# A helical minibinder on a methionine-rich surface

A methionine lay at the centre of the site, flanked on its helix by other methionines and a leucine, with polar and charged side chains nearby. The target was a J domain-containing protein from Schizophora, and its partner was a 63-residue minibinder. All structures, and every judgement of whether binding rose, fell or held, were computed rather than measured.

Target sequence: MRRTFAYLRTGFSGLNINGINELTARHVSSVCWNCQKPGKNMICGDCGSLQDVDNNTNYFELLNFPTKFELQASELTQRFRQLQARVHPDKYSNKTTREQTNSADWSSLINKAYKTLAAPVERGQYMLQLEGEQMPQDNSALNTAFLMAMMERNEEVEEADDSKALDQLYAQIVQELADKANKLTAQFETNDLAAVKQTLVEMKYLLSIQNSIKKKQQQLMSNVA

Starting binder: MTMIELLERKVAHFKRKVAGRKRRKAARGGPDEEEDQSLEDAQTILSLYQLFLAYYRAKAKAQ

Here is the predicted structure of the unmutated complex.
Amino acid sequence: MRRTFAYLRTGFSGLNINGINELTARHVSSVCWNCQKPGKNMICGDCGSLQDVDNNTNYFELLNFPTKFELQASELTQRFRQLQARVHPDKYSNKTTREQTNSADWSSLINKAYKTLAAPVERGQYMLQLEGEQMPQDNSALNTAFLMAMMERNEEVEEADDSKALDQLYAQIVQELADKANKLTAQFETNDLAAVKQTLVEMKYLLSIQNSIKKKQQQLMSNVA
Amino acid sequence: MTMIELLERKVAHFKRKVAGRKRRKAARGGPDEEEDQSLEDAQTILSLYQLFLAYYRAKAKAQ
Repeated sequence: MRRTFAYLRTGFSGLNINGINELTARHVSSVCWNCQKPGKNMICGDCGSLQDVDNNTNYFELLNFPTKFELQASELTQRFRQLQARVHPDKYSNKTTREQTNSADWSSLINKAYKTLAAPVERGQYMLQLEGEQMPQDNSALNTAFLMAMMERNEEVEEADDSKALDQLYAQIVQELADKANKLTAQFETNDLAAVKQTLVEMKYLLSIQNSIKKKQQQLMSNVA
Repeated sequence: MTMIELLERKVAHFKRKVAGRKRRKAARGGPDEEEDQSLEDAQTILSLYQLFLAYYRAKAKAQ
């Protein structure tokens, strides 16, 4: 009810691209392929057959979450596990080829939804896409002071030569990412999509530096006898 | 050396890193999430040095 108007009007705009052949196009949106009864559920409520994948499914709806940036990671994991248990290909090994294909496709989409929503940057980017927005093509609008700090931080990582220094840098990056995720929550709640884009770009720089630290930590640990 | 000269060296260094990782990706014949992330990270850091190179070049021109 609270976020219904933006996406209810045109839920099938990409229908011709999603692998629907001409013979089944009029049936895919509203009827079960097996029993012909009306319904749009992933699993038909009348005959139980697994429906063809809808790659346009909102990831939040798929995992039964409100479309909000803030969510609890443990609940997301629980919903993911429950949904995979219902559709995993192991459950469909003795079913028709269509259901085996549908099982693999739904399981793959559920994995993609989980990975996207589990990571704050991926979740935020996905929410921008739902609003019809894209990440900036270039970073020329970024805060120069922030970018200077990122360049200096990258130099610190390259110069660090012990685990203690790397652990301290890593902890700083973790805290900065957490602070920016809190900003994203507020920015989405106020629908400040320009600020969301800025914060997401900043978080992508921080994540790349974090990955550099992880690699260096692993290298130092591998060299310890 | 000048800030511009330092940044030019950093850009050249990361351009070589990106090119090498792209060649490895093209040659490997399958997905590797760790290598793909490593390429993306190098591209992100390259973009950082390129932005500052452009910034300092523009600043020098305004004088």

That methionine, target M151, touched L7 on binder helix 1 and L48, Y49 and F52 on binder helix 2. Each step introduced mutations into the running best binder and was compared with it.

## Helix 1 and the polar rim

Step 1, F14->Y, greatly improved predicted binding. The phenylalanine on helix 1 had only grazed target N154 and E158, whereas tyrosine hydrogen-bonded to both. The added hydroxyl probably gave the ring a way to engage these polar neighbours. This variant became the running best.

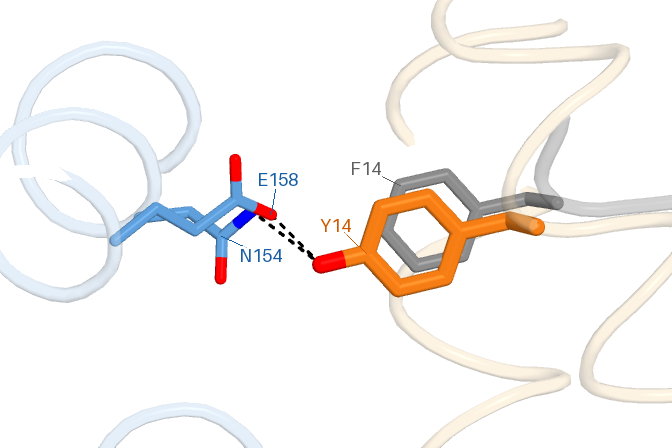
F14->Y beside target N154 and E158, with the old side chain in gray, the new one in orange and target residues in blue. Each close-up shows one of several predicted models, with close polar atoms joined by dashes; a bond that most other predictions lack is treated as absent in the text.

In step 2, L6->F/R21->Y, predicted affinity rose. Binder L6 had lacked a steady contact, while F6 lay against target E155. Binder R21 had placed a positive charge near target K215, and Y21 formed a hydrogen bond there instead. Added packing, relief of repulsion or both may have helped, and the two mutations were carried forward.

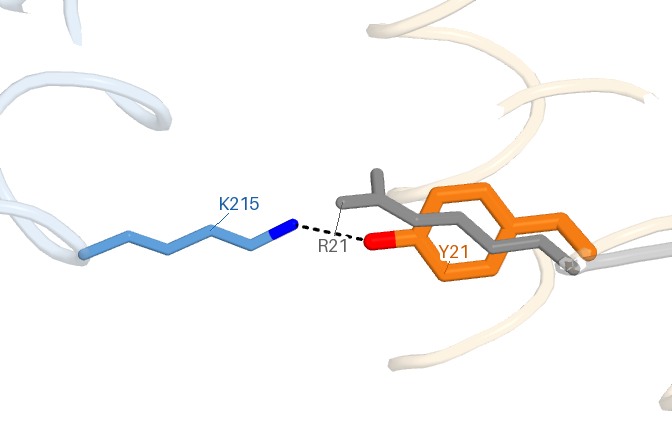
R21->Y beside target K215.

## Helix 2, the methionine patch and its borders

Step 3, F52->L/K59->E, gave stronger predicted binding. Leucine kept the phenylalanine's contacts with target L147, M148 and M151 but gave up T144, which binder Y55 now touched. Binder L51 and Y56 also settled against target S140 and M148, respectively. The smaller side chain may have let the helix seat better. Position 59 had no steady contact before or after, but its share could not be separated. Both mutations entered the running best.

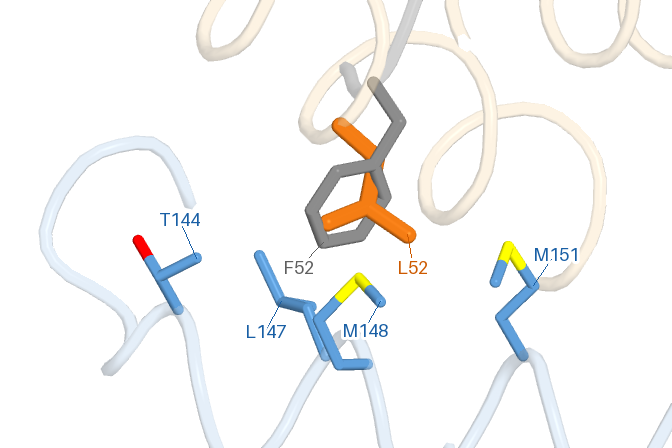
F52->L among target T144, L147, M148 and M151.

With V18->I/Y55->H in step 4, predicted binding was unchanged. Position 18 on helix 1 stayed out of steady contact, and histidine rested on target T144 as tyrosine had. A salt bridge between binder E40 and target K204 disappeared without evident cost. Neither mutation was kept.

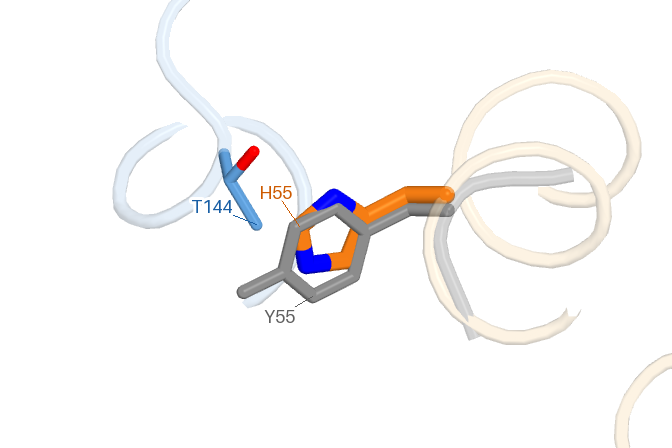
Y55->H beside target T144.

Step 5, the charge reversal E40->K, left predicted affinity about level. The salt bridge to target K204 was lost, and lysine found no lasting partner. The bridge appeared dispensable, as exposed ion pairs often are when water competes for them. The running best retained E40.

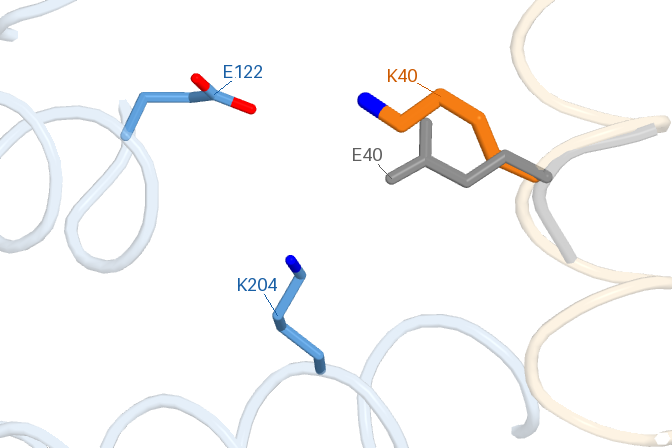
E40->K with target E122 and K204.

Step 6, L48->Q, was predicted to impair binding severely. Leucine had nestled among target L147, M150, M151 and Y205. Glutamine made no steady contact, and the binder took a different pose. This nonpolar cluster probably could not repay the cost of stripping water from an amide. L48 stayed.

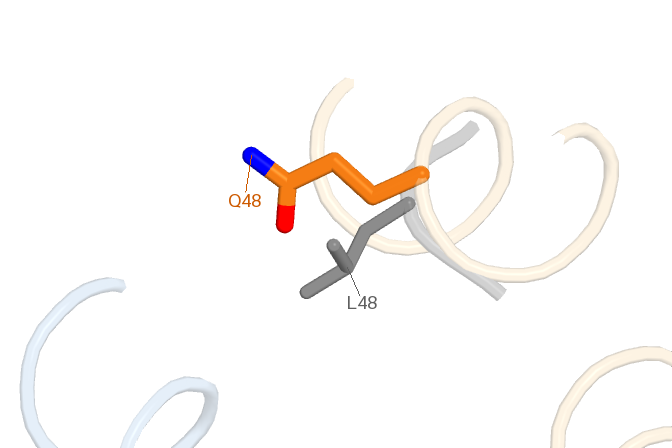
L48->Q, with the old binder laid onto the new pose.

The predicted effect of step 7, Y56->W, was neutral. Tyrosine had rested on target M148, while the larger indole merely brushed it, suggesting that close packing here mattered little. Tryptophan was not adopted.

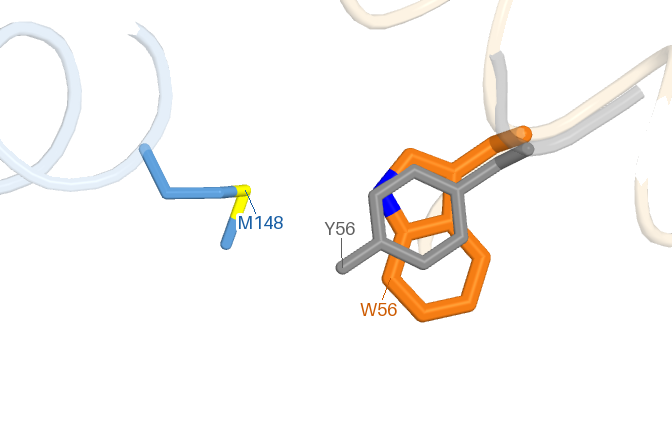
Y56->W beside target M148.

After step 8, L52->Y, predicted binding was weaker. Tyrosine still reached target M148 and M151 but lost L147, and binder Y56 parted from target M148. A bulky ring with a polar tip seemed to fit this patch less well than leucine, which was retained.

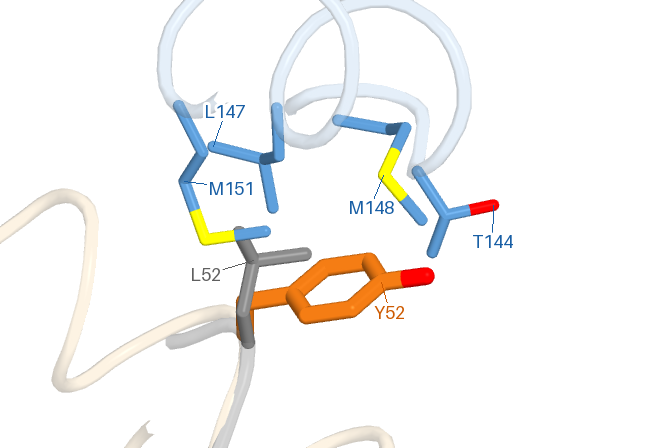
L52->Y among target T144, L147, M148 and M151.

Step 9, S38->A, made no appreciable difference to predicted binding. Serine had hydrogen-bonded to target K215, which alanine only skimmed. The bond may have been worth little because binder Y21 also engaged that lysine. The running best kept serine.

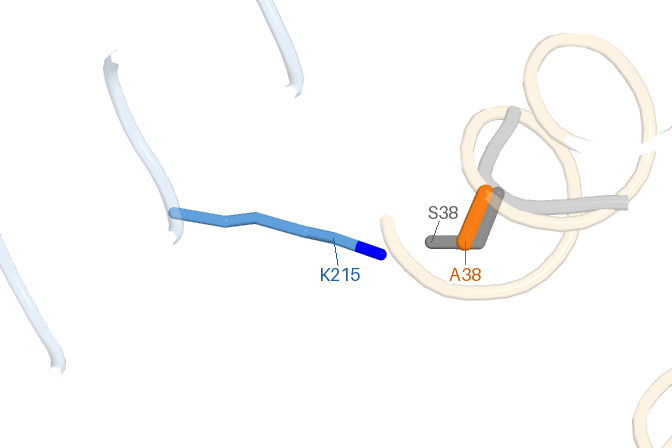
S38->A beside target K215.

## The centre of the interface and its flanks

In step 10, K10->L/L48->F, predicted affinity fell sharply. Binder K10 on helix 1 had formed salt bridges with target E155 and E158, and binder L48 had occupied the nonpolar cluster. The variant could not be placed reliably on the target, so no new contacts could explain the result. Lost charge pairing and added bulk were both plausible causes, and the pair was dropped.

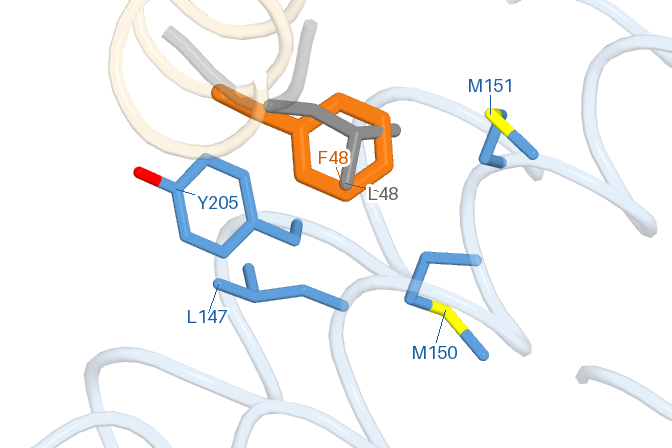
L48->F with target L147, M150, M151 and Y205.

Step 11, E33->H/I45->W, reduced predicted binding. On helix 2, position 33 lost only a glancing contact with target K115. Binder I45 had touched target N154 and S208; tryptophan also reached M150, Y205 and I209 and hydrogen-bonded to S208. Binder M3 and F6 gained contact with target M151, and binder T44 gained a backbone hydrogen bond with target Y205. However, binder Y14 lost its hydrogen bonds to target N154 and E158, as did binder S38 to target K215. The large ring may have disturbed interactions worth more than those it added. Neither mutation was retained.

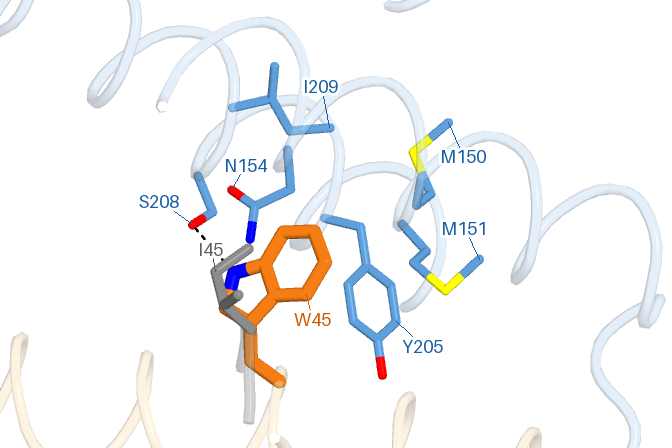
I45->W among target M150, M151, N154, Y205, S208 and I209.

Step 12 introduced I45->L/Y55->R, and predicted binding held steady. Leucine preserved the isoleucine's contacts with target N154 and S208. Arginine replaced packing on target T144 with hydrogen bonds to that residue and to the backbone of target S140 and L142. The cost of ordering and desolvating a flexible, charged side chain may have offset those bonds. The running best stood.

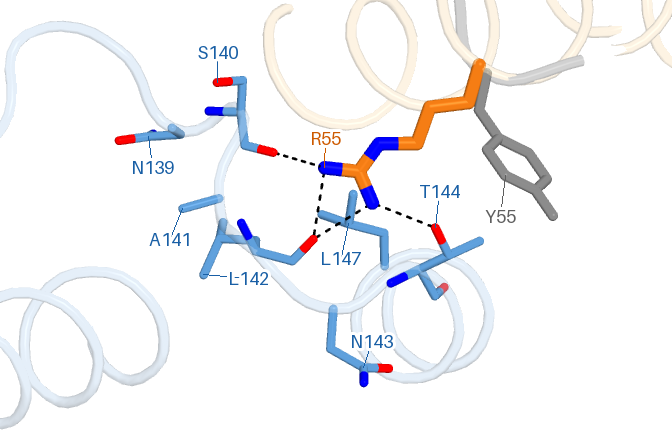
Y55->R beside the target stretch from N139 to T144, and L147.

For step 13, T44->F, predicted affinity was essentially the same. Threonine had lain against target Y205 and S208, and phenylalanine lay against K204 and Y205. The position apparently had room for a ring but gained nothing from it, so T44 remained.

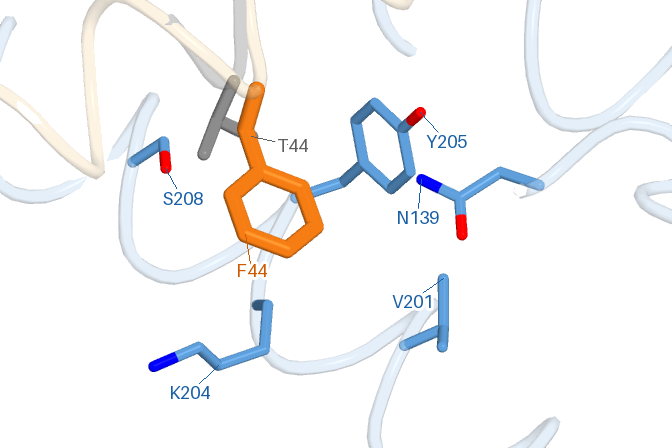
T44->F near target K204, Y205 and S208.

Step 14, L48->F alone, had a negative predicted effect. The ring kept target M150, M151 and Y205, lost L147, and reached N154 and I209. Binder F6 gained contact with target M151, while binder E40 lost its salt bridge. Nonpolar character alone seemed insufficient without leucine's shape, and the mutation was set aside. The loss was milder than in step 10, implying that K10->L had added to the damage there.

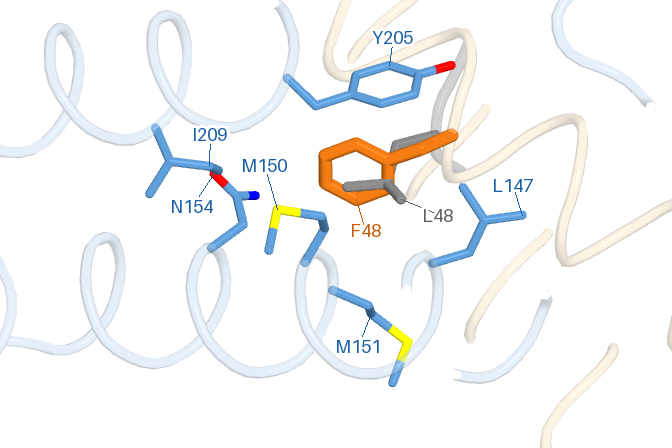
L48->F among target L147, M150, M151, N154, Y205 and I209.

With S47->V/L52->N in step 15, predicted binding was much weaker. Valine could not reproduce the serine's hydrogen bond to target Y205, and asparagine kept target M151 but lost L147 and M148. Binder E40, L51 and Y56 also parted from target K204, S140 and M148, respectively. A short polar side chain probably suited the methionine patch poorly, although the contribution of each mutation was unresolved. Both were discarded.

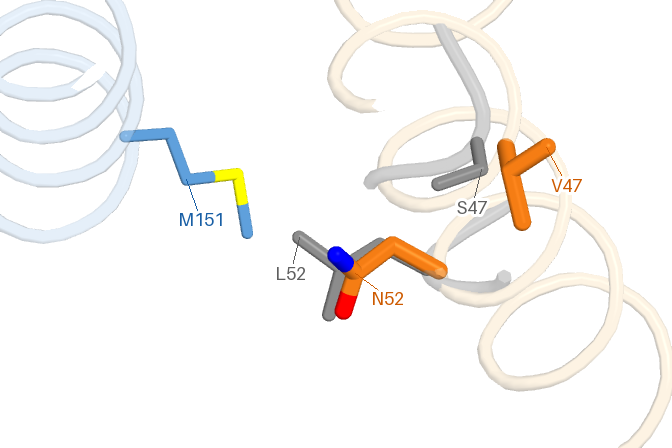
S47->V/L52->N with target M151, the old binder laid onto the new pose.

## The interface as a whole

The best design of the series was that of step 3, carrying L6->F/F14->Y/R21->Y/F52->L/K59->E. Its predicted binding was far stronger than that of the starting binder, and its interface was modelled with confidence.

Final binder: MTMIEFLERKVAHYKRKVAGYKRRKAARGGPDEEEDQSLEDAQTILSLYQLLLAYYRAEAKAQ

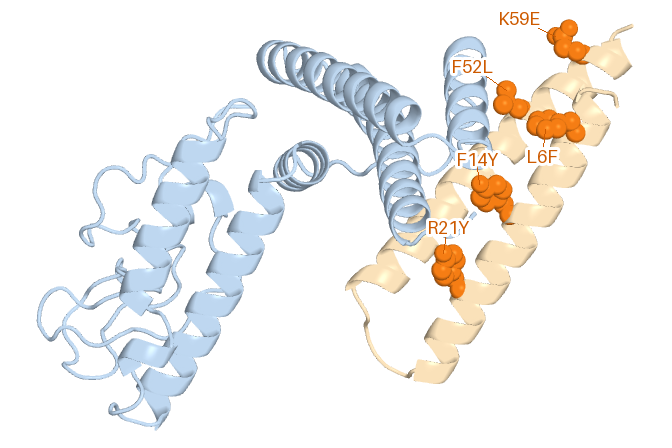
The final complex, with the target in pale blue, the binder in pale orange and the side chains that differ from the start as orange spheres.

On the target's methionine-rich patch, the predictions favored leucine at binder positions 48 and 52. At the polar rim they favored tyrosine at binder position 14, hydrogen-bonded to target N154 and E158, and probably lysine at position 10, opposite target E155 and E158. Binder F6 and Y21 were favored as a pair, the latter offering target K215 a neutral hydrogen-bond partner. Binder D41 and Y49 also made hydrogen bonds but were never varied, while positions 38, 40, 44, 55 and 56 tolerated the replacements tried.

The predictions disfavored amides or aromatic rings at binder positions 48 and 52 and, less certainly, a large ring at 45 or a positive charge at 21. They favored a snug aliphatic centre bordered by well-matched polar groups over simply adding contacts.